# Mutating a nanobody against a bacterial OmpA-like domain

The target is a bacterial OmpA-like domain-containing protein.

Target sequence: MYVNFDTDQTTIRPESEPTVAEVVTLLRQHPQLRLGVEGHTDNTGSPAHNRQLSQGRAQAVVAKLTQAGIATERLRAAGFGSDKPLVANDTEPHKAQNRRVELVKL

Starting nanobody, numbered sequentially rather than by an antibody scheme: QVQLQESGGGLVQAGGSLRLSCAASGTTSRFFYEGWYRQAPGKERELVAGIDSDGRTTYADSVKSRFTISRDNAKNTVYLQMNSLKPEDTAVYYCAAIQLEYRLNLYWGQGTQVTVSS

Here is the predicted structure of the unmutated complex.
Amino acid sequence: MYVNFDTDQTTIRPESEPTVAEVVTLLRQHPQLRLGVEGHTDNTGSPAHNRQLSQGRAQAVVAKLTQAGIATERLRAAGFGSDKPLVANDTEPHKAQNRRVELVKL
Amino acid sequence: QVQLQESGGGLVQAGGSLRLSCAASGTTSRFFYEGWYRQAPGKERELVAGIDSDGRTTYADSVKSRFTISRDNAKNTVYLQMNSLKPEDTAVYYCAAIQLEYRLNLYWGQGTQVTVSS
Repeated sequence: MYVNFDTDQTTIRPESEPTVAEVVTLLRQHPQLRLGVEGHTDNTGSPAHNRQLSQGRAQAVVAKLTQAGIATERLRAAGFGSDKPLVANDTEPHKAQNRRVELVKL
Repeated sequence: QVQLQESGGGLVQAGGSLRLSCAASGTTSRFFYEGWYRQAPGKERELVAGIDSDGRTTYADSVKSRFTISRDNAKNTVYLQMNSLKPEDTAVYYCAAIQLEYRLNLYWGQGTQVTVSS
């Protein structure tokens, strides 16, 4: 599952809003479920910038979920910068795929 | 690669019924959650109905008592039975599915058009 972002942005792209809404539904129906919210960047920019940016992306998704009423203790945000690419950073479409937030079971 | 394929949409008169199907392929794992969403022109996509791996169902208030979600695990297919259709039910209907072993993976179908004429 991926929530995607434009370069240098922590704003969730509009086409990801239905995905976020479905995650809210899932979390409401399964009150014991806890999720890690993992932010990622492409390989442009410094490692320090990318860590901060990826953390901000994860926090933006957490904010969307908590605004929908999901308890914050069910969510853990972490930023990984460009350290865990989904695909090679060799084309702009591939870089766009790397600019993402993933959700994992805790 | 997981793929979801909707079918069963079409044109129907108000008061009529349709049954949508969402067949999944490309996986042997069961889904943790499956659902139907709809999007009318100029509107946001909204939840219609959902069903989890335990069979628990959820419905939007606007479709309660008229729509029923069900699942056939042997066919890896989810159904939406839509009764007493109204013109406001006109939309593209999308199925969605979630796998949640470690990584949460969400899949969307391409959508099927439902048009309810008055």

All structures and binding changes here are computed, not measured, with each outcome reflecting how a structure prediction model scores that variant's interface.

## Design 1: L104Y

Leu104, in the binder's CDR3, becomes tyrosine. The leucine rests against the target's Met1, Leu35 and Leu103 and forms backbone hydrogen bonds with Met1 and Leu103.

Predicted affinity falls sharply, so the starting nanobody remains the reference, the design on which the next mutations are made. The model cannot place the variant with confidence. The larger ring may be hard to accommodate with the rest of the interface as it stands.

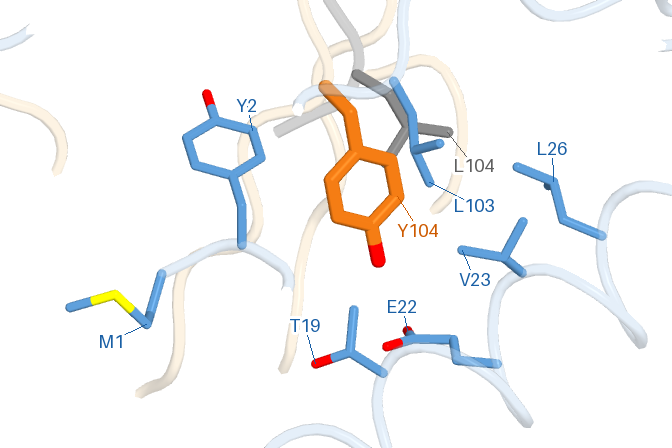
L104Y beside target Met1, Glu22 and Leu103, with the old side chain in gray, the new one in orange and target residues in blue. Each close-up shows one of several predicted models, with close polar atoms joined by dashes; a bond that most other predictions lack is treated as absent in the text.

## Design 2: Y33K, D52N, I98Y

Each binder loop takes a mutation. Tyr33 in CDR1 lies across Glu22, Thr25, Leu26 and Gln29 of a target helix. Asp52 in CDR2 touches target His30, and Ile98 in CDR3 meets target Glu22 and Leu26.

The combination is inferior by the score and is dropped. No reliable binding geometry emerges. Changing two neighbors of target Leu26 may spoil the fit along the helix, but the effects cannot be separated.

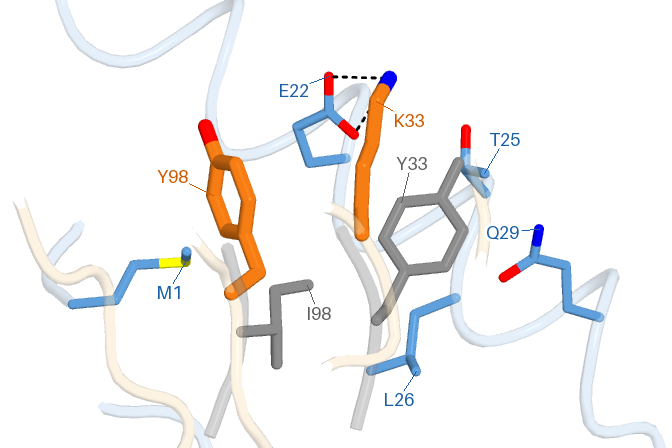
Y33K and I98Y near target Glu22, Thr25, Leu26 and Gln29.

## Design 3: Y33R, L104F, L106V

The binder's helix-facing Tyr33 becomes arginine, and Leu104, beside target Met1 and Leu103, becomes phenylalanine. Leu106 in CDR3, which contacts target Met1, Thr19 and Glu22, shortens to valine.

Together they are predicted to destabilize the complex severely, and none is kept. With no trustworthy structure, the loss cannot be traced to a particular contact.

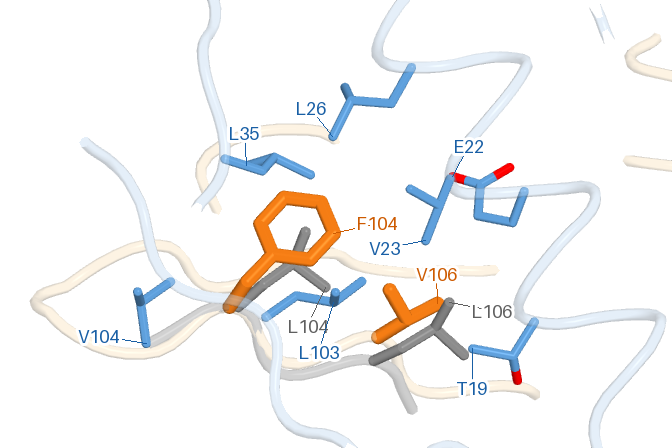
L104F and L106V among target Thr19, Glu22, Leu35 and Leu103.

## Design 4: R103K

Lysine replaces the binder's Arg103, a CDR3 residue that lies against target Glu102 and forms a salt bridge with it.

Predicted affinity is essentially unchanged, and the reference keeps arginine. Lysine preserves both the packing and the salt bridge, suggesting that either positive group can serve.

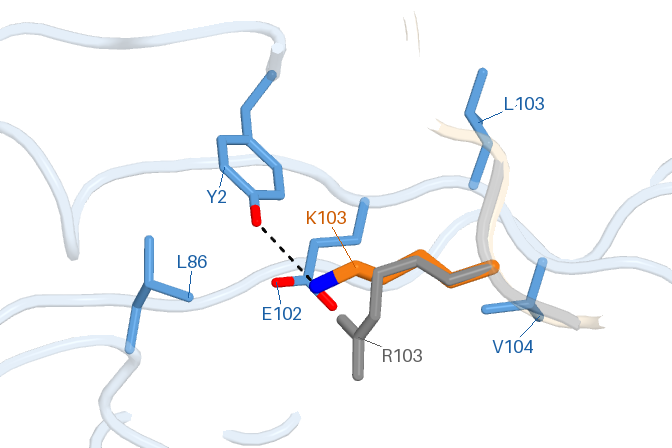
R103K with target Glu102, Leu103 and Val104.

## Design 5: F32S, Y33L, D52P

Phe32 in the binder's CDR1, which covers target Leu26 and His30, becomes serine. Its neighbor Tyr33, against the target helix, becomes leucine, and Asp52, next to target His30, becomes proline.

By the score this design is far inferior, so the reference stands. Its position on the target is uncertain. Losing two aromatic rings could strip away packing, and proline could distort CDR2.

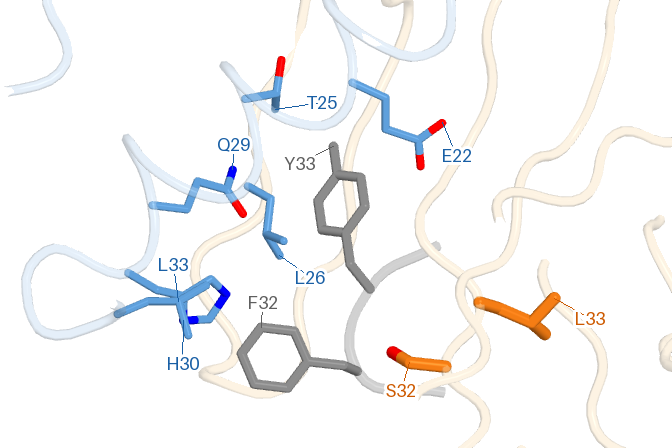
F32S and Y33L overlaid on the reference pose, near target Leu26, Gln29 and His30.

## Design 6: Y33N

The binder's Tyr33 changes alone, trading the ring that spans target Glu22, Thr25, Leu26 and Gln29 for a small amide.

The mutation is predicted to stabilize the complex, and this design becomes the reference. Asn33 still touches target Leu26 and now hydrogen-bonds to target Gln29 and His30. An amide can both donate and accept hydrogen bonds, which probably suits the polar end of this helix better than a broad ring does.

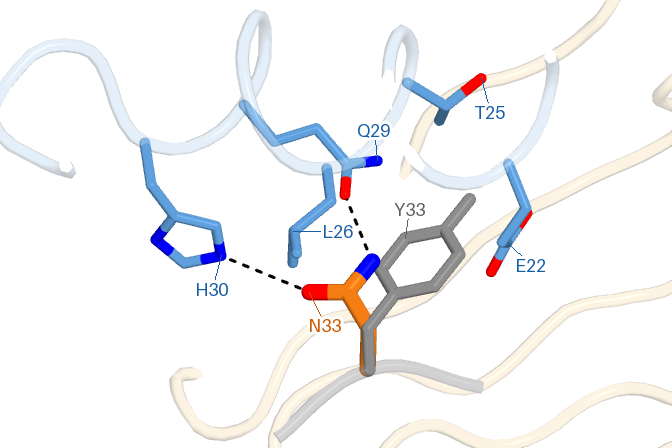
Y33N facing target Leu26, Gln29 and His30.

## Design 7: L104Y

Tyrosine again replaces the binder's Leu104, now with Asn33 present. In this reference the leucine contacts target Met1 and Leu103, with a backbone hydrogen bond to the latter.

Predicted affinity rises, and Tyr104 joins Asn33 in the reference. The tyrosine keeps the backbone bond, nestles against target Glu22, Val23, Leu26 and Leu103, and hydrogen-bonds to Glu22. Elsewhere, binder Leu100 gains contact with target Leu35, while binder Tyr37 loses a hydrogen bond to target Glu22 and binder Ile98 parts from target Leu26.

This design differs from Design 1 only at position 33. Tyr33 also occupies target Glu22 and Leu26, so two tyrosines may compete for the same stretch of helix. A mutation's value can reverse when another residue changes.

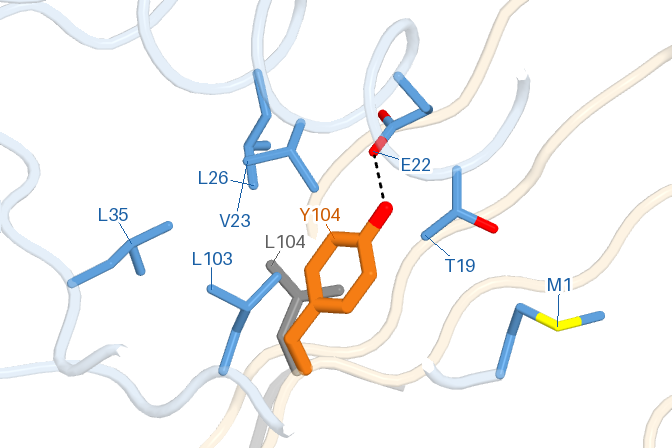
L104Y among target Glu22, Val23, Leu26 and Leu103.

## Design 8: Y104N

Asparagine replaces the binder's Tyr104, which bridges the target helix and the strand carrying target Leu103.

Predicted affinity falls steeply, and tyrosine stays. The model finds no convincing way to dock the variant. A short polar side chain probably cannot fill the largely hydrophobic space that leucine or tyrosine occupies.

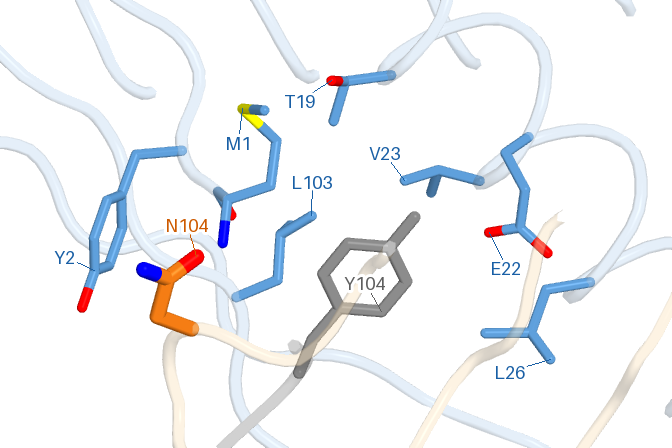
Y104N overlaid on the reference pose, with target Glu22, Leu26 and Leu103.

## Design 9: L106K

The binder's Leu106, nestled against target Met1, Thr19 and Glu22, becomes a positively charged lysine.

The result is far inferior by the score, and leucine is retained. Lys106 forms a salt bridge with target Glu22 but gives up the leucine's packing. Binder Asn33 and Tyr104 also lose their hydrogen bonds to target Gln29 and Glu22, respectively. Binder Ile98 shifts from target Glu22 to Leu26, and binder Phe32 picks up target Leu33. The new charge pair apparently cannot repay the disruption around it.

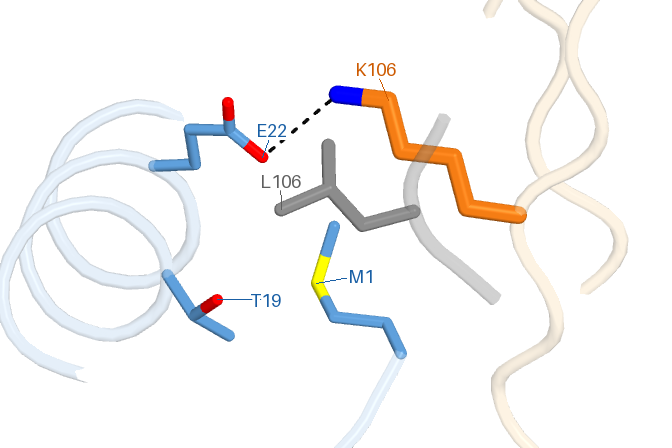
L106K next to target Met1, Thr19 and Glu22.

## Design 10: D52E, Y102W, N105D

The binder's Asp52, against target His30, lengthens to glutamate. In CDR3, tryptophan replaces Tyr102, which leans on target Val104 and pairs its backbone with target Lys105. Binder Asn105, now without a lasting target contact, becomes aspartate.

These mutations are predicted to destabilize the complex greatly and are discarded. No dependable structure shows why, though a bulkier ring at the strand and an added negative charge are both candidates.

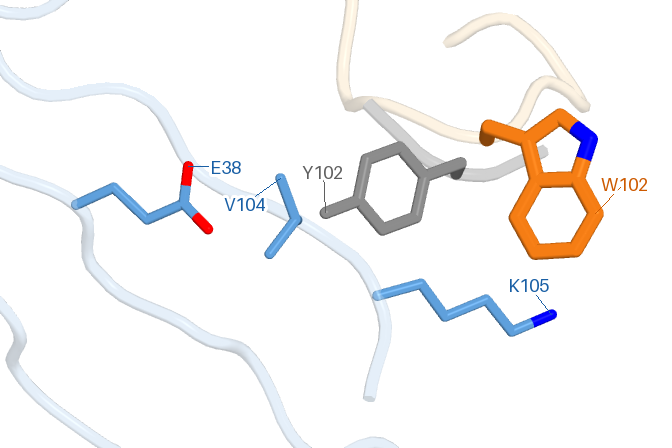
Y102W overlaid on the reference pose, beside target Glu38, Val104 and Lys105.

## Design 11: F32L

Leucine takes the place of the binder's Phe32, whose ring sits on target Leu26 and His30.

A large fall in predicted affinity leaves the reference as it is. The binding geometry becomes uncertain. Hydrophobicity alone seems insufficient here, perhaps because a flat ring covers these residues better than a branched chain.

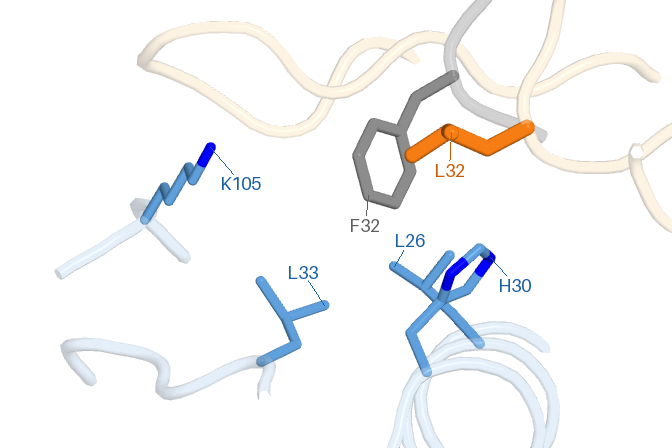
F32L near target Leu26, His30 and Leu33.

## Design 12: R103K

Lysine again replaces the binder's Arg103, the salt-bridge partner of target Glu102, this time alongside Asn33 and Tyr104.

The score hardly moves, so arginine remains. The salt bridge survives, while packing against Glu102 and the contact between binder Leu100 and target Leu35 disappear. Those lost contacts seem to matter little.

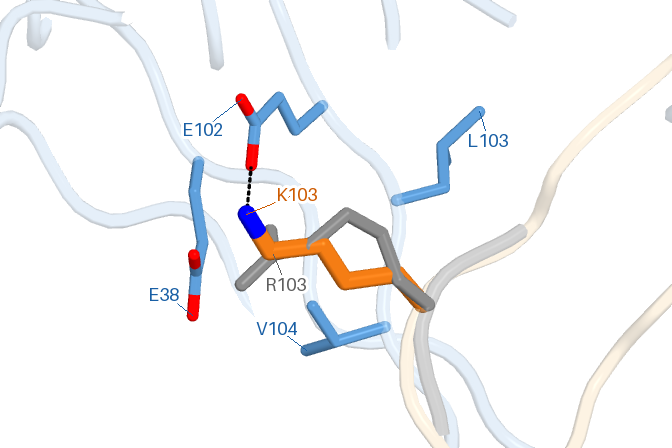
R103K with target Glu38, Glu102 and Val104.

## Design 13: R103M

The binder's Arg103, paired with target Glu102, now becomes methionine, which is long but uncharged.

This is predicted to destabilize the complex strongly and is not kept. The model no longer settles on a clear arrangement. Since lysine is tolerated, positive charge is the likely requirement.

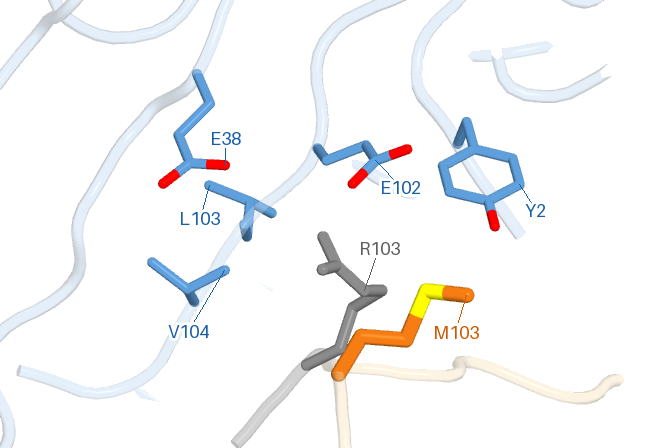
R103M overlaid on the reference pose, near target Glu38 and Glu102.

## Design 14: F32E, N33M, T58R

Glutamate replaces the binder's Phe32, over target Leu26 and His30. Methionine replaces Asn33, which hydrogen-bonds to target Gln29 and His30. Arginine replaces Thr58, a CDR2 residue that only grazes target Gln29.

The design is far inferior by the score and is set aside. It cannot be placed reliably. Losing both the ring and the amide from CDR1 is a plausible cause, though T58R may contribute.

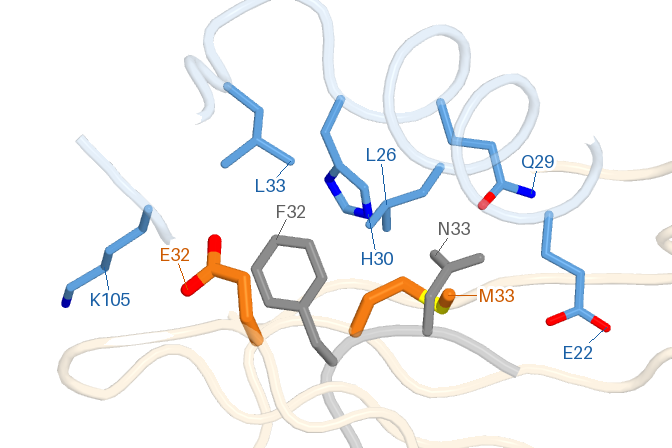
N33M and F32E near target Leu26, Gln29 and His30.

## Design 15: F32Y, D52A, S53D

The binder's Phe32, on target Leu26 and His30, gains a hydroxyl. In CDR2, Asp52, which touches target His30, shrinks to alanine, and Ser53, with no consistent target contact, becomes aspartate.

This design is superior by the score, and all three mutations enter the reference. Tyr32 keeps the ring's contacts, Ala52 lightly brushes target Gln29 and His30, and Asp53 just reaches His30. Keeping an aromatic residue probably preserves the packing, but these contacts do not explain the gain, and no single mutation can take credit.

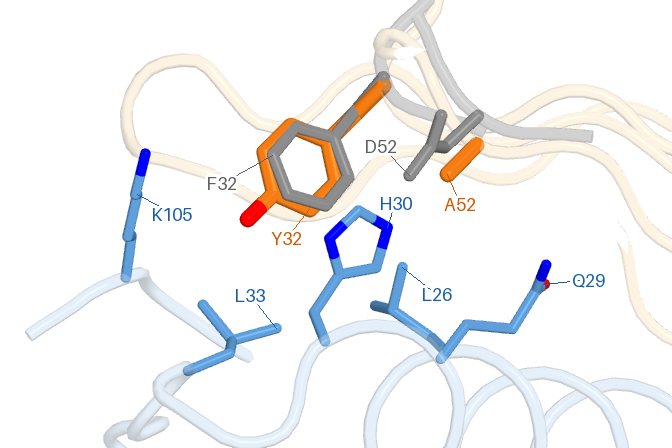
F32Y and D52A around target Leu26, Gln29 and His30.

## Design 16: R56Y

Tyrosine replaces Arg56 in the binder's CDR2, which hydrogen-bonds to the backbone of target Gln29.

Predicted affinity falls a long way, so arginine stays. Tyr56 finds no stable partner, the nanobody shifts on the target, and its framework Arg45 loses contact with target Pro18. Either the missing hydrogen bond or the rigid ring could be responsible.

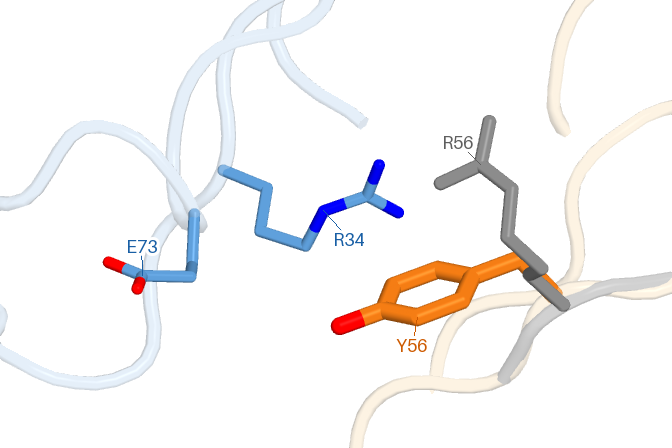
R56Y with target Arg34 and Glu73, the old binder overlaid on the new pose.

## Design 17: G50Y, I98L, Y104F

The binder's Gly50, in CDR2 and scarcely in reach of target Gln29, becomes tyrosine. Ile98, against target Glu22, becomes leucine. Tyr104, which hydrogen-bonds to that same glutamate, loses its hydroxyl.

The trio is predicted to destabilize the complex heavily, and the reference holds. There is no credible bound structure to inspect. Crowding at position 50, a changed shape at 98 or the lost hydroxyl could each play a part.

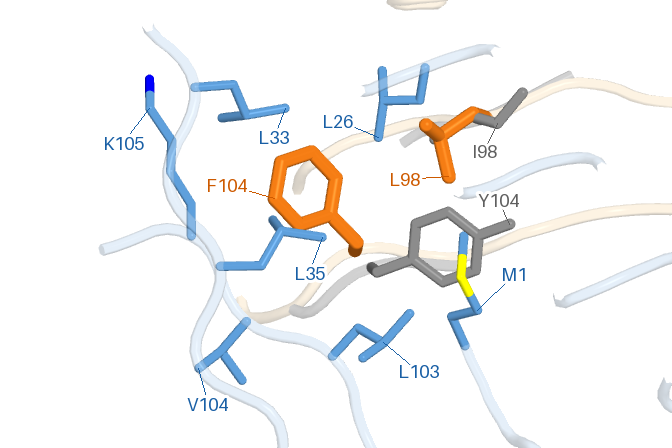
Y104F and I98L near target Leu26, Leu35 and Leu103.

## Design 18: R56S

The binder's Arg56, which reaches the backbone of target Gln29, shortens to serine.

Predicted affinity stays about level, and the reference keeps arginine. Ser56 makes only a glancing contact with Gln29, so the hydrogen bond appears dispensable. That points to the tyrosine ring as the likelier problem in Design 16.

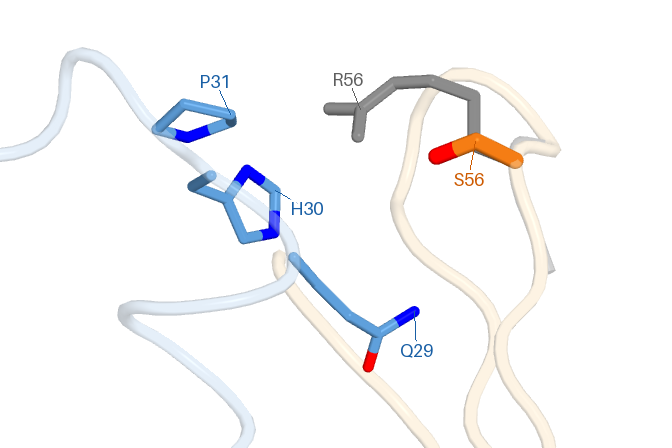
R56S beside target Gln29, His30 and Pro31.

## What this target wants from a binder

The best design overall is Design 15, which carries F32Y, Y33N, D52A, S53D and L104Y and is far superior to the starting nanobody by the score.

Final sequence: QVQLQESGGGLVQAGGSLRLSCAASGTTSRFYNEGWYRQAPGKERELVAGIADDGRTTYADSVKSRFTISRDNAKNTVYLQMNSLKPEDTAVYYCAAIQLEYRYNLYWGQGTQVTVSS

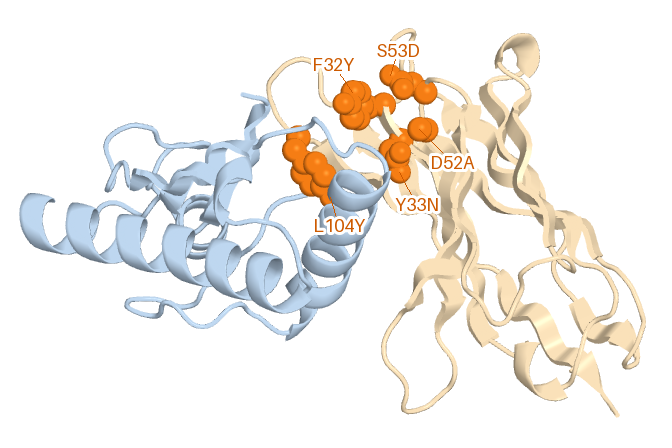
The whole final complex, with the target in pale blue, the binder in pale orange and side chains that differ from the start as orange spheres.

The predictions favor a binder that holds both the target's helix and its strand from Glu102 to Lys105. At the end of the helix, they favor an aromatic ring at binder position 32, over target Leu26 and His30, and a small amide at 33 that hydrogen-bonds to target Gln29 and His30. With Asn33 in place, tyrosine is preferred at binder position 104, where it packs between helix and strand and bonds to target Glu22.

Along the strand, the modelled interface uses backbone hydrogen bonds from binder Tyr102 and Tyr104, packing from binder Leu100, and a positive residue at 103, either arginine or lysine, opposite target Glu102. Binder Ile98 and Leu106 add hydrophobic packing on the helix, joined by framework Tyr37, Arg45, Leu47 and Trp108, though these framework contacts are untested.

On the binder, the predictions argue against tyrosines at both 33 and 104, losing the ring at 32, removing the charge at 103, a small polar residue at 104 and a bulky ring at 56. They also favor keeping leucine's packing at 106 over trading it for a salt bridge.